# Substitutions in a minibinder against a DUF4783 domain-containing protein

The target was a DUF4783 domain-containing protein from the Bacteroidota/Chlorobiota group.

Target sequence: MKTIHKSIILFGLLSLLAGAQISNFSSGGRKQAKNPDPITAFKEIESGIKHADPAGFSKYLSENSYLSLPNGVTGYFSSNQSFYILKDFFKTFIPVTFSFTIPAGSKETVATGALVFESKGKRENATVYIALTYEGTTWRITQFMVN

Starting binder sequence: SEVEEVKERTLKILERYGLGEYSDLAKIMFEADKEAYEKAKASGKLEEFAMESFDDQLKRMKERIPEEFKGVPEKIVKLIAFLLNVGMWNLARQ

Here is the predicted structure of the unmutated complex.
């Protein structure tokens, strides 16, 4: 995929470096005030997964998200593609329970959670891996993996 | 370097999760991922690298894990692999 179509998003590492540099200039151990706390986004994503309802977090889908799912879907997808991919995924990998593990007070933009799902009448376990990137004025899911 | 910053970010997150005891394992897994990234970059195949499934990434990184780390829980190995992917695949897509 060419970097031209994703120039703002593809500089995510550079944004992290810029954020780190700004953090260094802020000094005094203050939290970076540049990006809001991602916890609300993670809680809404958690709820959407619990209810097998990607509409609950579709506003967080990026125009270019990496998905890697146990049904064989792997690659980069638009927000609209990701929505329907996840909707179809939850029809066959039906969530029974889900919760993120987020350390108390964490401001990390990555999280994992334990998923119990039902597939073909059997209960099985997986981990959901979510990475967020702050794009424009909102957090966006840039990686969504189930393994 | 941009690649080395992927490692440093991963190590910081592990410390925040209380998993600093796995820093040496993360460094080993990072070197495997860096090697794959640099090979893909040199051969013009970064898109293929970025399209690799998580299962295949895990297999590649796990092949480099020495015997003394074979007792580390699978969920920790997967967490490290995921954290490395957050940074390394962003580089591959630039």
């Amino acid at each position: 995929m060419k970097t031209i179509h994703k120039s703002i998003i593809l500089f995510g590492l550079l944004s992290l470096l810029a954020g780190a540099q700004i953090s260094n200039f802020s000094s005094g151990g203050r939290k970076q005030a540049k990006n809001p706390d991602p916890i609300t986004a993670f809680k809404e994503i958690e709820s959407g997964i619990k209810h097998a309802d990607p509409a609950g977090f579709s506003k967080y889908l990026s125009e270019n998200s990496y998905l890697s799912l146990p049904n064989g879907v792997t690659g980069y997808f638009s927000s609209n593609q990701s929505f329907y991919i996840l909707k179809d995924f939850f029809k066959t990998f039906i969530p029974v329970t889900f919760s993120f593990t987020i350390p108390a007070g964490s401001k990390e933009t990555v999280a994992t959670g334990a998923l119990v799902f039902e597939s073909k009448g059997k209960r099985e376990n997986a981990t959901v891996y979510i990475a967020l990137t702050y794009e424009g004025t909102t957090w966006r899911i840039t990686q969504f993996m189930v393994n | 370097s941009e690649v080395e910053e992927v490692k440093e970010r991963t190590l910081k997150i592990l410390e925040r999760y209380g998993l600093g005891e796995y820093s040496d394992l993360a460094k080993i897994m990072f070197e495997a991922d860096k090697e794959a990234y640099e090979k893909a970059k040199a051969s013009g195949k970064l898109e293929e690298f970025a399209m690799e499934s998580f299962d295949d990434q895990l297999k590649r990184m796990k092949e480099r894990i020495p015997e003394e780390f074979k007792g580390v829980p699978e969920k920790i190995v997967k967490l490290i692999a995921f954290l490395l992917n957050v940074g390394m695949w962003n580089l591959a897509r630039q």

All structures and outcomes described here were predicted by computation, and none has been tested experimentally.

## Round 1: Q57→I, L83→F, V86→L and R93→L

Combining Q57→I in binder helix 4 with L83→F, V86→L and R93→L in helix 5 gave a large predicted loss against the starting design. Binder L83 and V86 had rested on target V110, V86 also on A131, and R93 on target Y76, while Q57 had no stable contact. The variant could not be placed reliably. Larger side chains may have crowded the patch around V110, but no substitution was tested alone. The starting design remained the current lead.

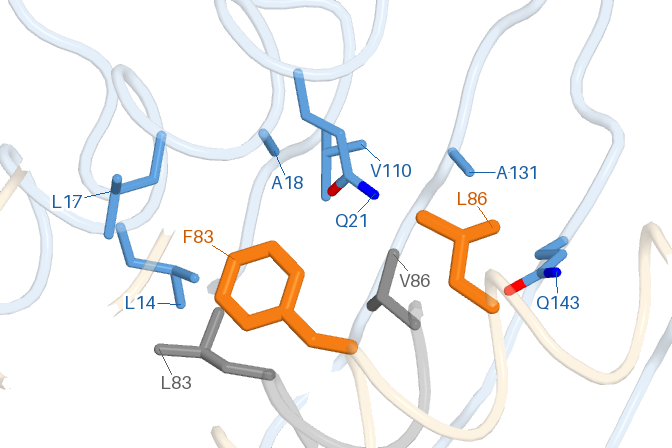
Binder V86→L and L83→F with target residues including V110, A131 and Q143; old side chains are gray, new ones orange and target residues blue. Each close-up shows one of several predicted models, with close polar atoms joined by dashes; the discussion ignores those that don't recur across predictions.

## Round 2: R16→K, K78→V and N85→W

R16→K in helix 1, with K78→V and N85→W in helix 5, produced a predicted gain. Binder K16 kept the salt bridge to target E108 and now lay against P103. Binder V78 gave up lysine's hydrogen bond to target N147 but still packed against Y129. Where binder N85 had only grazed target Q143, the broad ring of W85 covered both Q143 and Y66.

The binder shifted, and its R9 and R93 formed salt bridges with target E108 and E135, respectively. Added nonpolar packing against the target's strands plausibly helped. All three substitutions entered the current lead.

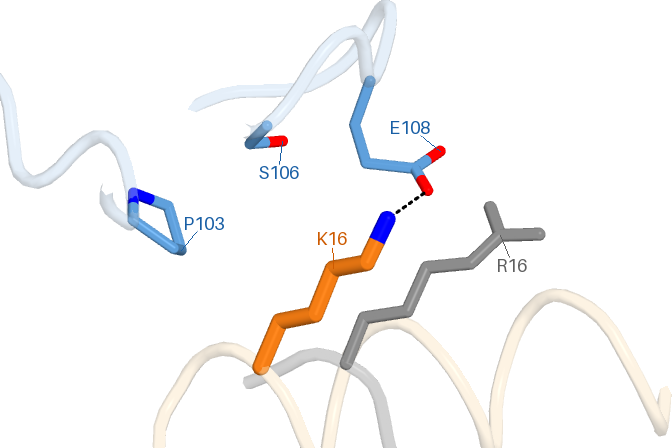
Binder R16→K with target P103, S106 and E108.

## Round 3: A50→F, F54→Y, F82→M and W85→V

A large predicted loss followed A50→F in helix 3, F54→Y in helix 4, and F82→M and W85→V in helix 5. Binder A50 had made a backbone hydrogen bond to target Y76, and F54 had packed against target Y66 and M145. Binder F82 had spanned target V110, Y129, I130, Q143 and M145. No dependable binding arrangement emerged, perhaps because three aromatic side chains that fitted the strands were altered at once.

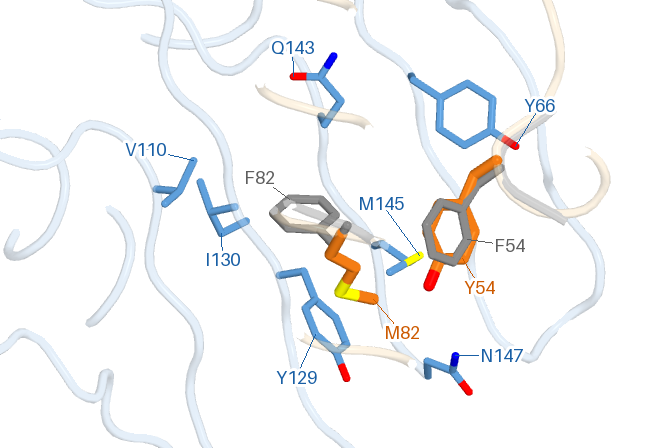
Binder F82→M and F54→Y, overlaid on the earlier pose, with target residues including Y66, Y129 and M145.

## Round 4: R93→M

On its own, R93→M in helix 5 caused a large predicted loss. Methionine is long and flexible but uncharged, so it could not replace arginine's salt bridge to target E135. The binder's placement became uncertain, suggesting that this charge pair helped to position the current lead.

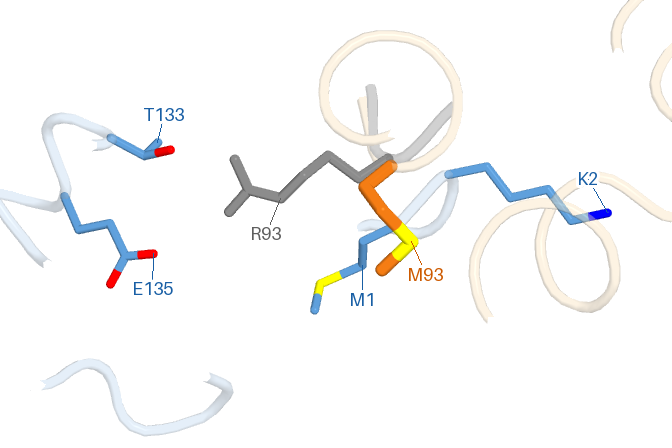
Binder R93→M, overlaid on the earlier pose, with target residues including T133 and E135.

## Round 5: E52→D, F54→I and K75→E

The set of E52→D in the loop after helix 3, F54→I in helix 4 and K75→E in helix 5 brought a large predicted loss. Binder F54 had offered target Y66 both packing and a backbone hydrogen bond, whereas I54 hardly reached Y66 and no longer met M145. Binder D52 lost a faint contact with target Y76, and position 75 stayed marginal to target T127 and Y129. The binder moved and shed several helix 1 contacts. Removal of the F54 ring was a plausible, though unisolated, cause.

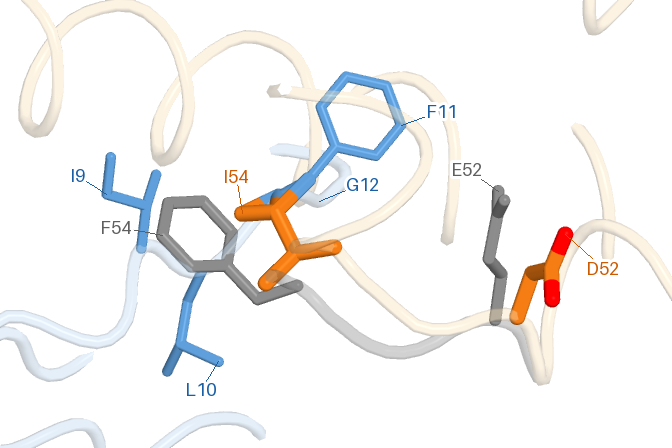
Binder F54→I and E52→D with target I9, L10, F11 and G12, the old binder superimposed on the new pose.

## Round 6: V78→K

Restoring the original lysine in helix 5 through V78→K led to a large predicted loss. Binder V78 had packed against target Y129, but K78 only brushed Y129 and N147, and the binder adopted a different orientation. This reversal isolated one part of round 2 and showed that valine mattered in this background, probably because a compact nonpolar group suits the tyrosine ring better than a long, charged one.

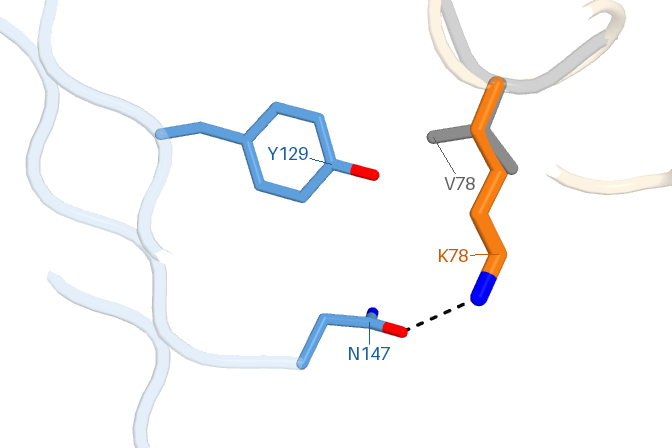
Binder V78→K with target Y129 and N147, the old binder superimposed on the new pose.

## Round 7: Y17→R, S23→A, I28→A and W89→Q

A predicted gain came from Y17→R in helix 1, S23→A and I28→A in helix 2, and W89→Q in helix 5. Binder Y17 had lain against target P103 and hydrogen-bonded to the T101 backbone. R17 instead paired with target E108 and bonded to the V110 backbone, using arginine's ability to supply both charge and hydrogen bond donors. As the binder shifted, its R9 and K16 lost their salt bridges to E108, and its E52 gained a backbone hydrogen bond to target Y76.

Binder W89 had bonded to target Y76 and packed against T142 and Q143, while Q89 only skimmed Y76 and Q143. Positions 23 and 28 had no lasting target contact before or after. The credit could not be divided, and all four substitutions were carried forward.

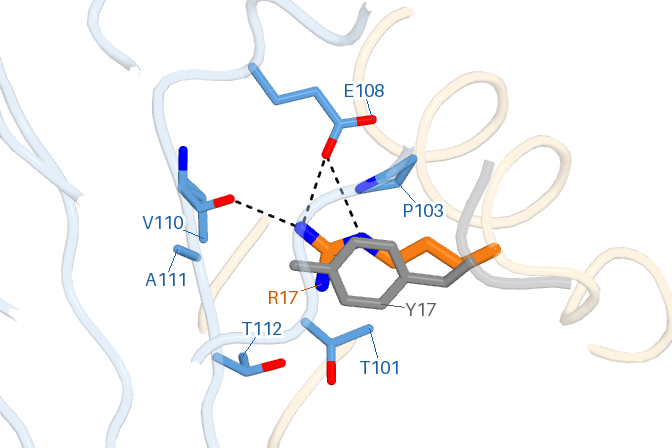
Binder Y17→R with target residues including T101, P103, E108 and V110.

## Round 8: R9→S, E52→P, F54→L and F82→L

Together, R9→S in helix 1, E52→P in the loop, F54→L and F82→L resulted in a large predicted loss. Binder R9 had been peripheral to target V110, but both phenylalanines had packed against the strands around target M145. Leucine lacks their flat surface, and proline may have distorted the loop that bonded to target Y76. Either explanation remained tentative, since the complex could not be modelled with confidence.

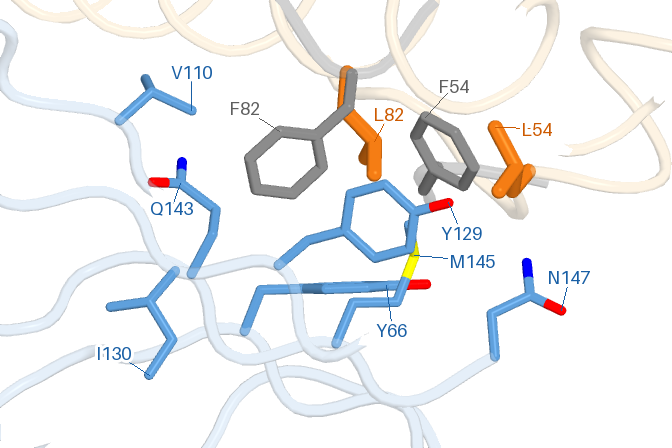
Binder F82→L and F54→L, overlaid on the earlier pose, with target residues including Y66, V110, Y129 and M145.

## Round 9: M51→R

The single substitution M51→R in helix 3 gave a large predicted loss. Binder M51 had lain against target Y76, whereas R51 scarcely met it and the binder shifted. Although arginine can stack on aromatic rings, this site appeared to prefer a pliable, uncharged side chain.

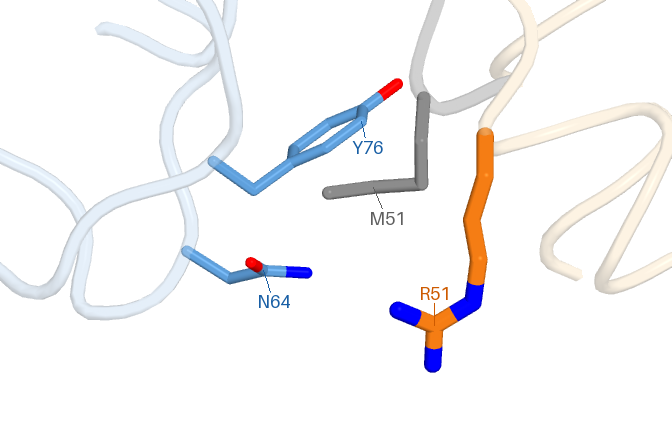
Binder M51→R with target N64 and Y76.

## Round 10: K75→T, V78→S, L79→M and W85→F

Changing helix 5 by K75→T, V78→S, L79→M and W85→F produced a large predicted loss. Binder position 75 traded packing against target T127 for a hydrogen bond to Y76, and position 79 moved from the fringe of target T112 and Y129 onto M145. Binder S78 lost the packing against target Y129, F85 had no stable contact, and R17 parted from target E108. Smaller side chains at 78 and 85 may have let the helix slip.

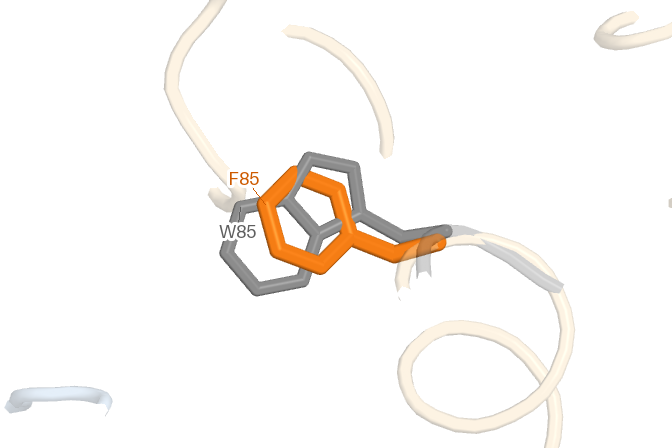
Binder W85→F, the old binder superimposed on the new pose, with no target residue near enough to draw.

## Round 11: K16→H, R17→K, L79→R and Q89→N

With K16→H and R17→K in helix 1 and L79→R and Q89→N in helix 5, the outcome was a large predicted loss. The binder sat differently, and neither H16 nor K17 held the target, so keeping a positive charge at 17 did not preserve the link to target E108. Binder R79 and N89, like their predecessors, made only glancing contacts, now with target N147 and with Y129 and Q143, respectively. The contacts did not reveal which substitution drove the move.

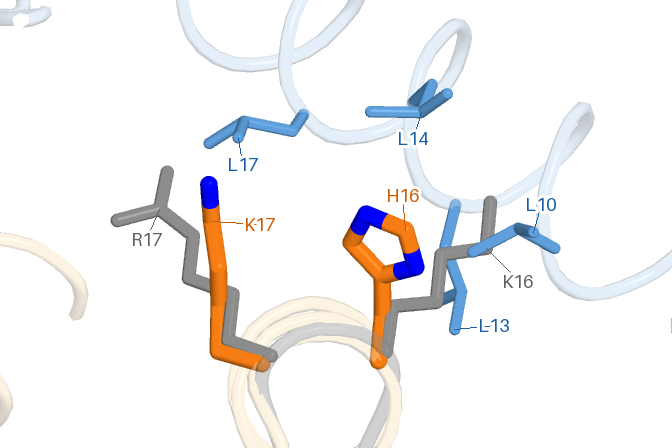
Binder R17→K and K16→H with target L10, L13, L14 and L17, the old binder superimposed on the new pose.

## Round 12: I13→V, E52→R and W85→Y

I13→V in helix 1, E52→R in the loop and W85→Y in helix 5 amounted to a large predicted loss. Despite a shift, binder V13 still packed against target E108, and R52 kept the backbone bond to target Y76. Binder Y85 retained target Y66 but exchanged packing against Q143 for a hydrogen bond to Y76. These modest differences did not readily explain so large an effect.

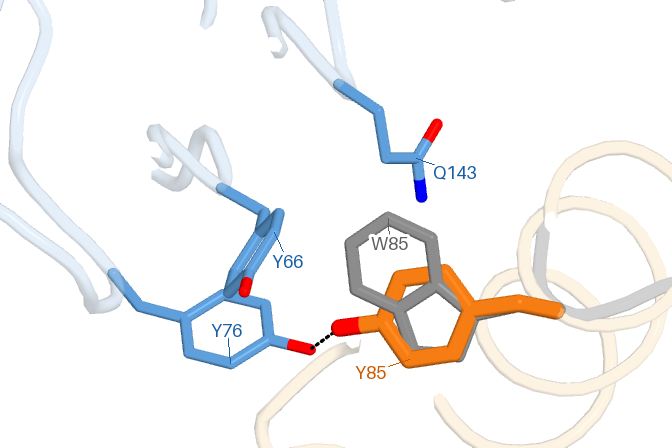
Binder W85→Y with target Y66, Y76 and Q143, the old binder superimposed on the new pose.

## Round 13: I13→E

A large predicted loss resulted from I13→E alone. From helix 1, binder I13 had packed against target E108, and the variant had no reliable placement. Glutamate removed a nonpolar surface and probably set two negative charges side by side.

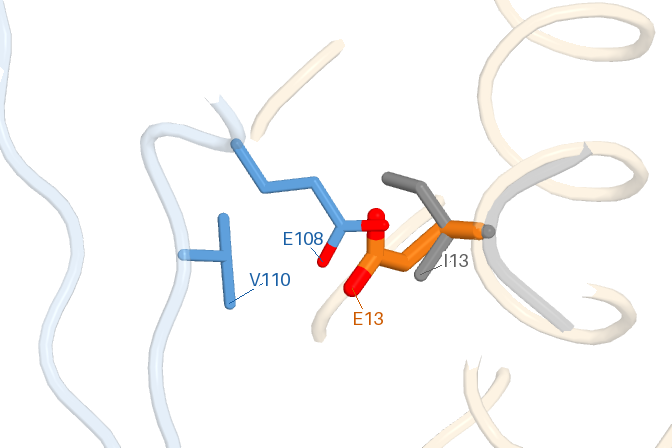
Binder I13→E, overlaid on the earlier pose, with target E108 and V110.

## Round 14: Q57→V

Q57→V in helix 4 yielded a predicted gain and joined the current lead. Neither residue made steady contact with the target, yet binder Q89 now hydrogen-bonded to target Y76 and Q143. The effect was presumably indirect, perhaps through packing within the binder. The similar Q57→I had been part of the loss in round 1, where three interface substitutions could have masked any benefit.

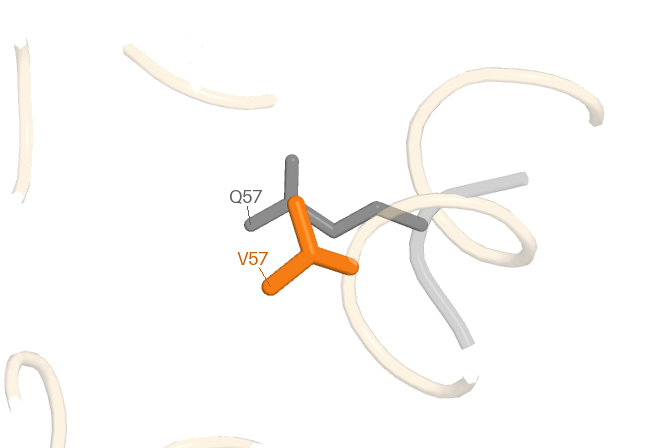
Binder Q57→V, with no target residue near enough to draw.

## Round 15: E5→I, I13→H, A50→V and E52→Y

Introducing E5→I and I13→H in helix 1, A50→V in helix 3 and E52→Y in the loop caused a large predicted loss. Binder E5 had no regular partner, I13 had met target E108, and A50 and E52 had both made backbone bonds to target Y76. No trustworthy complex was obtained. Valine's branched side chain or tyrosine's bulk might have disturbed the backbone beside Y76.

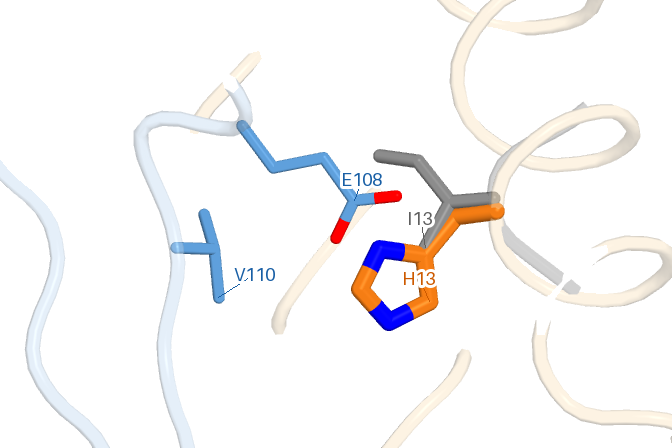
Binder I13→H, overlaid on the earlier pose, with target E108 and V110.

## Round 16: R17→W

R17→W in helix 1 left the prediction essentially unchanged. Binder W17 packed against target P103 and V110 in place of arginine's polar contacts, while binder K16 took over the salt bridge to target E108. The new contacts apparently compensated for the old, and the current lead kept R17.

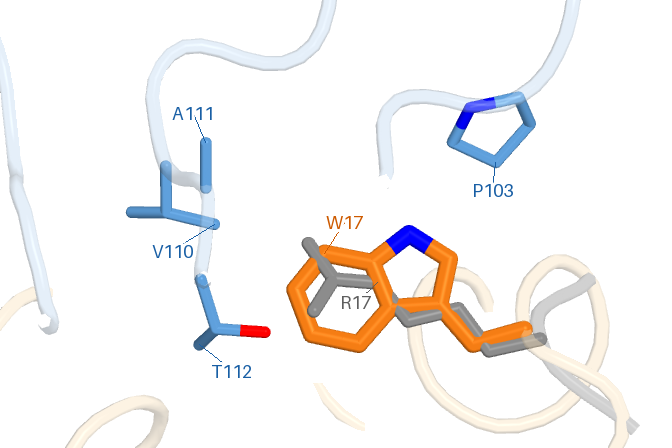
Binder R17→W with target P103, V110, A111 and T112, the old binder superimposed on the new pose.

## Round 17: E5→S, I13→H, A50→L and W85→M

Neither a clear predicted gain nor a loss followed E5→S, I13→H, A50→L and W85→M. In helix 1, binder S5 stayed off the interface, while H13 hydrogen-bonded to target E108 and packed against V110. Binder L50 added packing to its backbone bond with target Y76, and M85 held target Y66 but not Q143.

In the shifted complex, binder K16 replaced R17 as the charge partner of E108, and binder S53 left Y66. These changes seemed to cancel, and the current lead stood. The result also showed that I13→H, present in round 15, could be tolerated in other company.

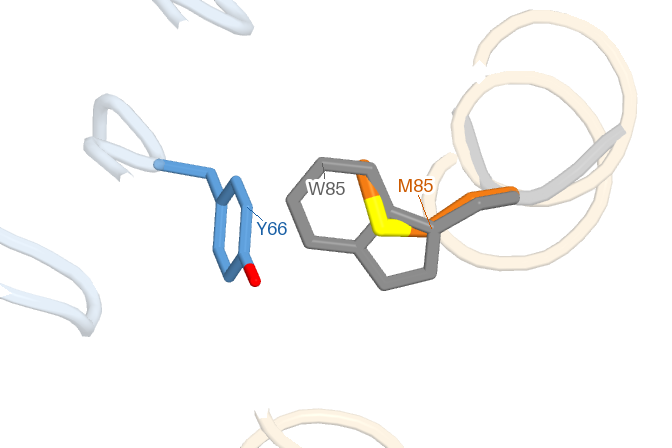
Binder W85→M with target Y66, the old binder superimposed on the new pose.

## Round 18: E5→L, M51→D, F54→Y and R93→W

The combination of E5→L, M51→D, F54→Y and R93→W gave a large predicted loss, and the binder's position could not be established. Binder E5 had lacked stable contacts, and R93 by now only skirted target N64 and Y76. The likelier causes were a charge at binder 51, beside target Y76, and an added hydroxyl at binder 54, beside target Y66 and M145, though neither was isolated here.

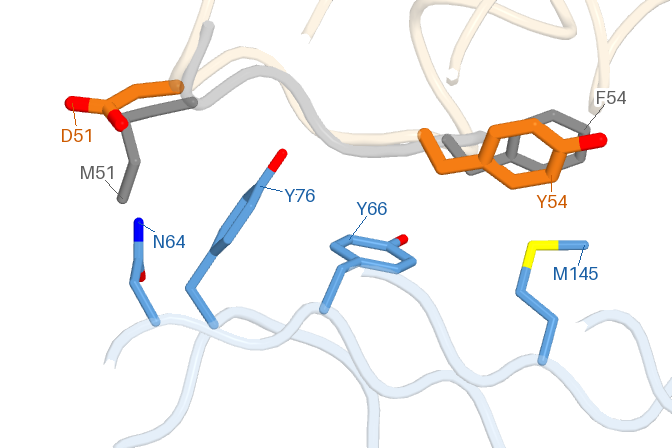
Binder F54→Y and M51→D, overlaid on the earlier pose, with target N64, Y66, Y76 and M145.

## The design with R16→K, Y17→R, S23→A, I28→A, Q57→V, K78→V, N85→W and W89→Q

The best design was that of round 14, which also carried the substitutions of rounds 2 and 7. It showed a large predicted gain over the start and a confidently modelled interface.

Final binder sequence: SEVEEVKERTLKILEKRGLGEYADLAKAMFEADKEAYEKAKASGKLEEFAMESFDDVLKRMKERIPEEFKGVPEKIVVLIAFLLWVGMQNLARQ

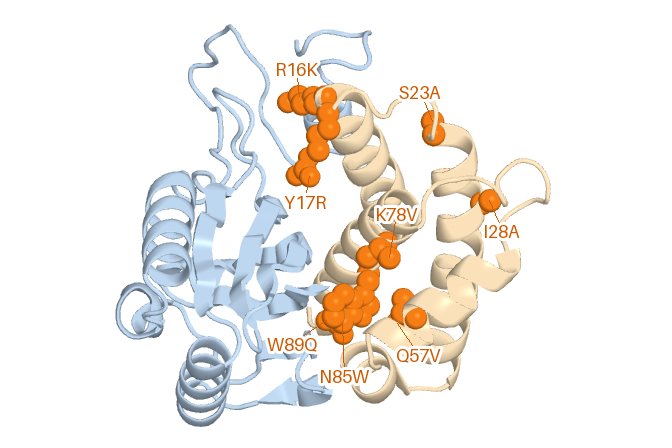
The final complex, with the target pale blue, the binder pale orange and side chains that differ from the start as orange spheres.

The predictions favored a nonpolar binder face across the target's strands: F54 against target Y66 and M145, F82 against the patch around target V110, Y129 and M145, and W85 against target Y66 and Q143. Binder V78 suited target Y129, and L83 and V86 completed the face. Every variant that replaced F54 or F82 lost ground, although always with other substitutions present. Of the replacements for W85, only methionine appeared in a design that held level.

Around target Y76, the predictions favored uncharged binder M51, backbone hydrogen bonds from positions 50 and 52, and a polar Q89, with V57 apparently helping indirectly. Near target E108, they favored a non-acidic binder residue at 13 and a positive partner at 16 or 17. The clearest things to avoid in the binder, each tested alone, were glutamate at 13, arginine at 51, lysine at 78 and, at least while R93 paired with target E135, methionine at 93.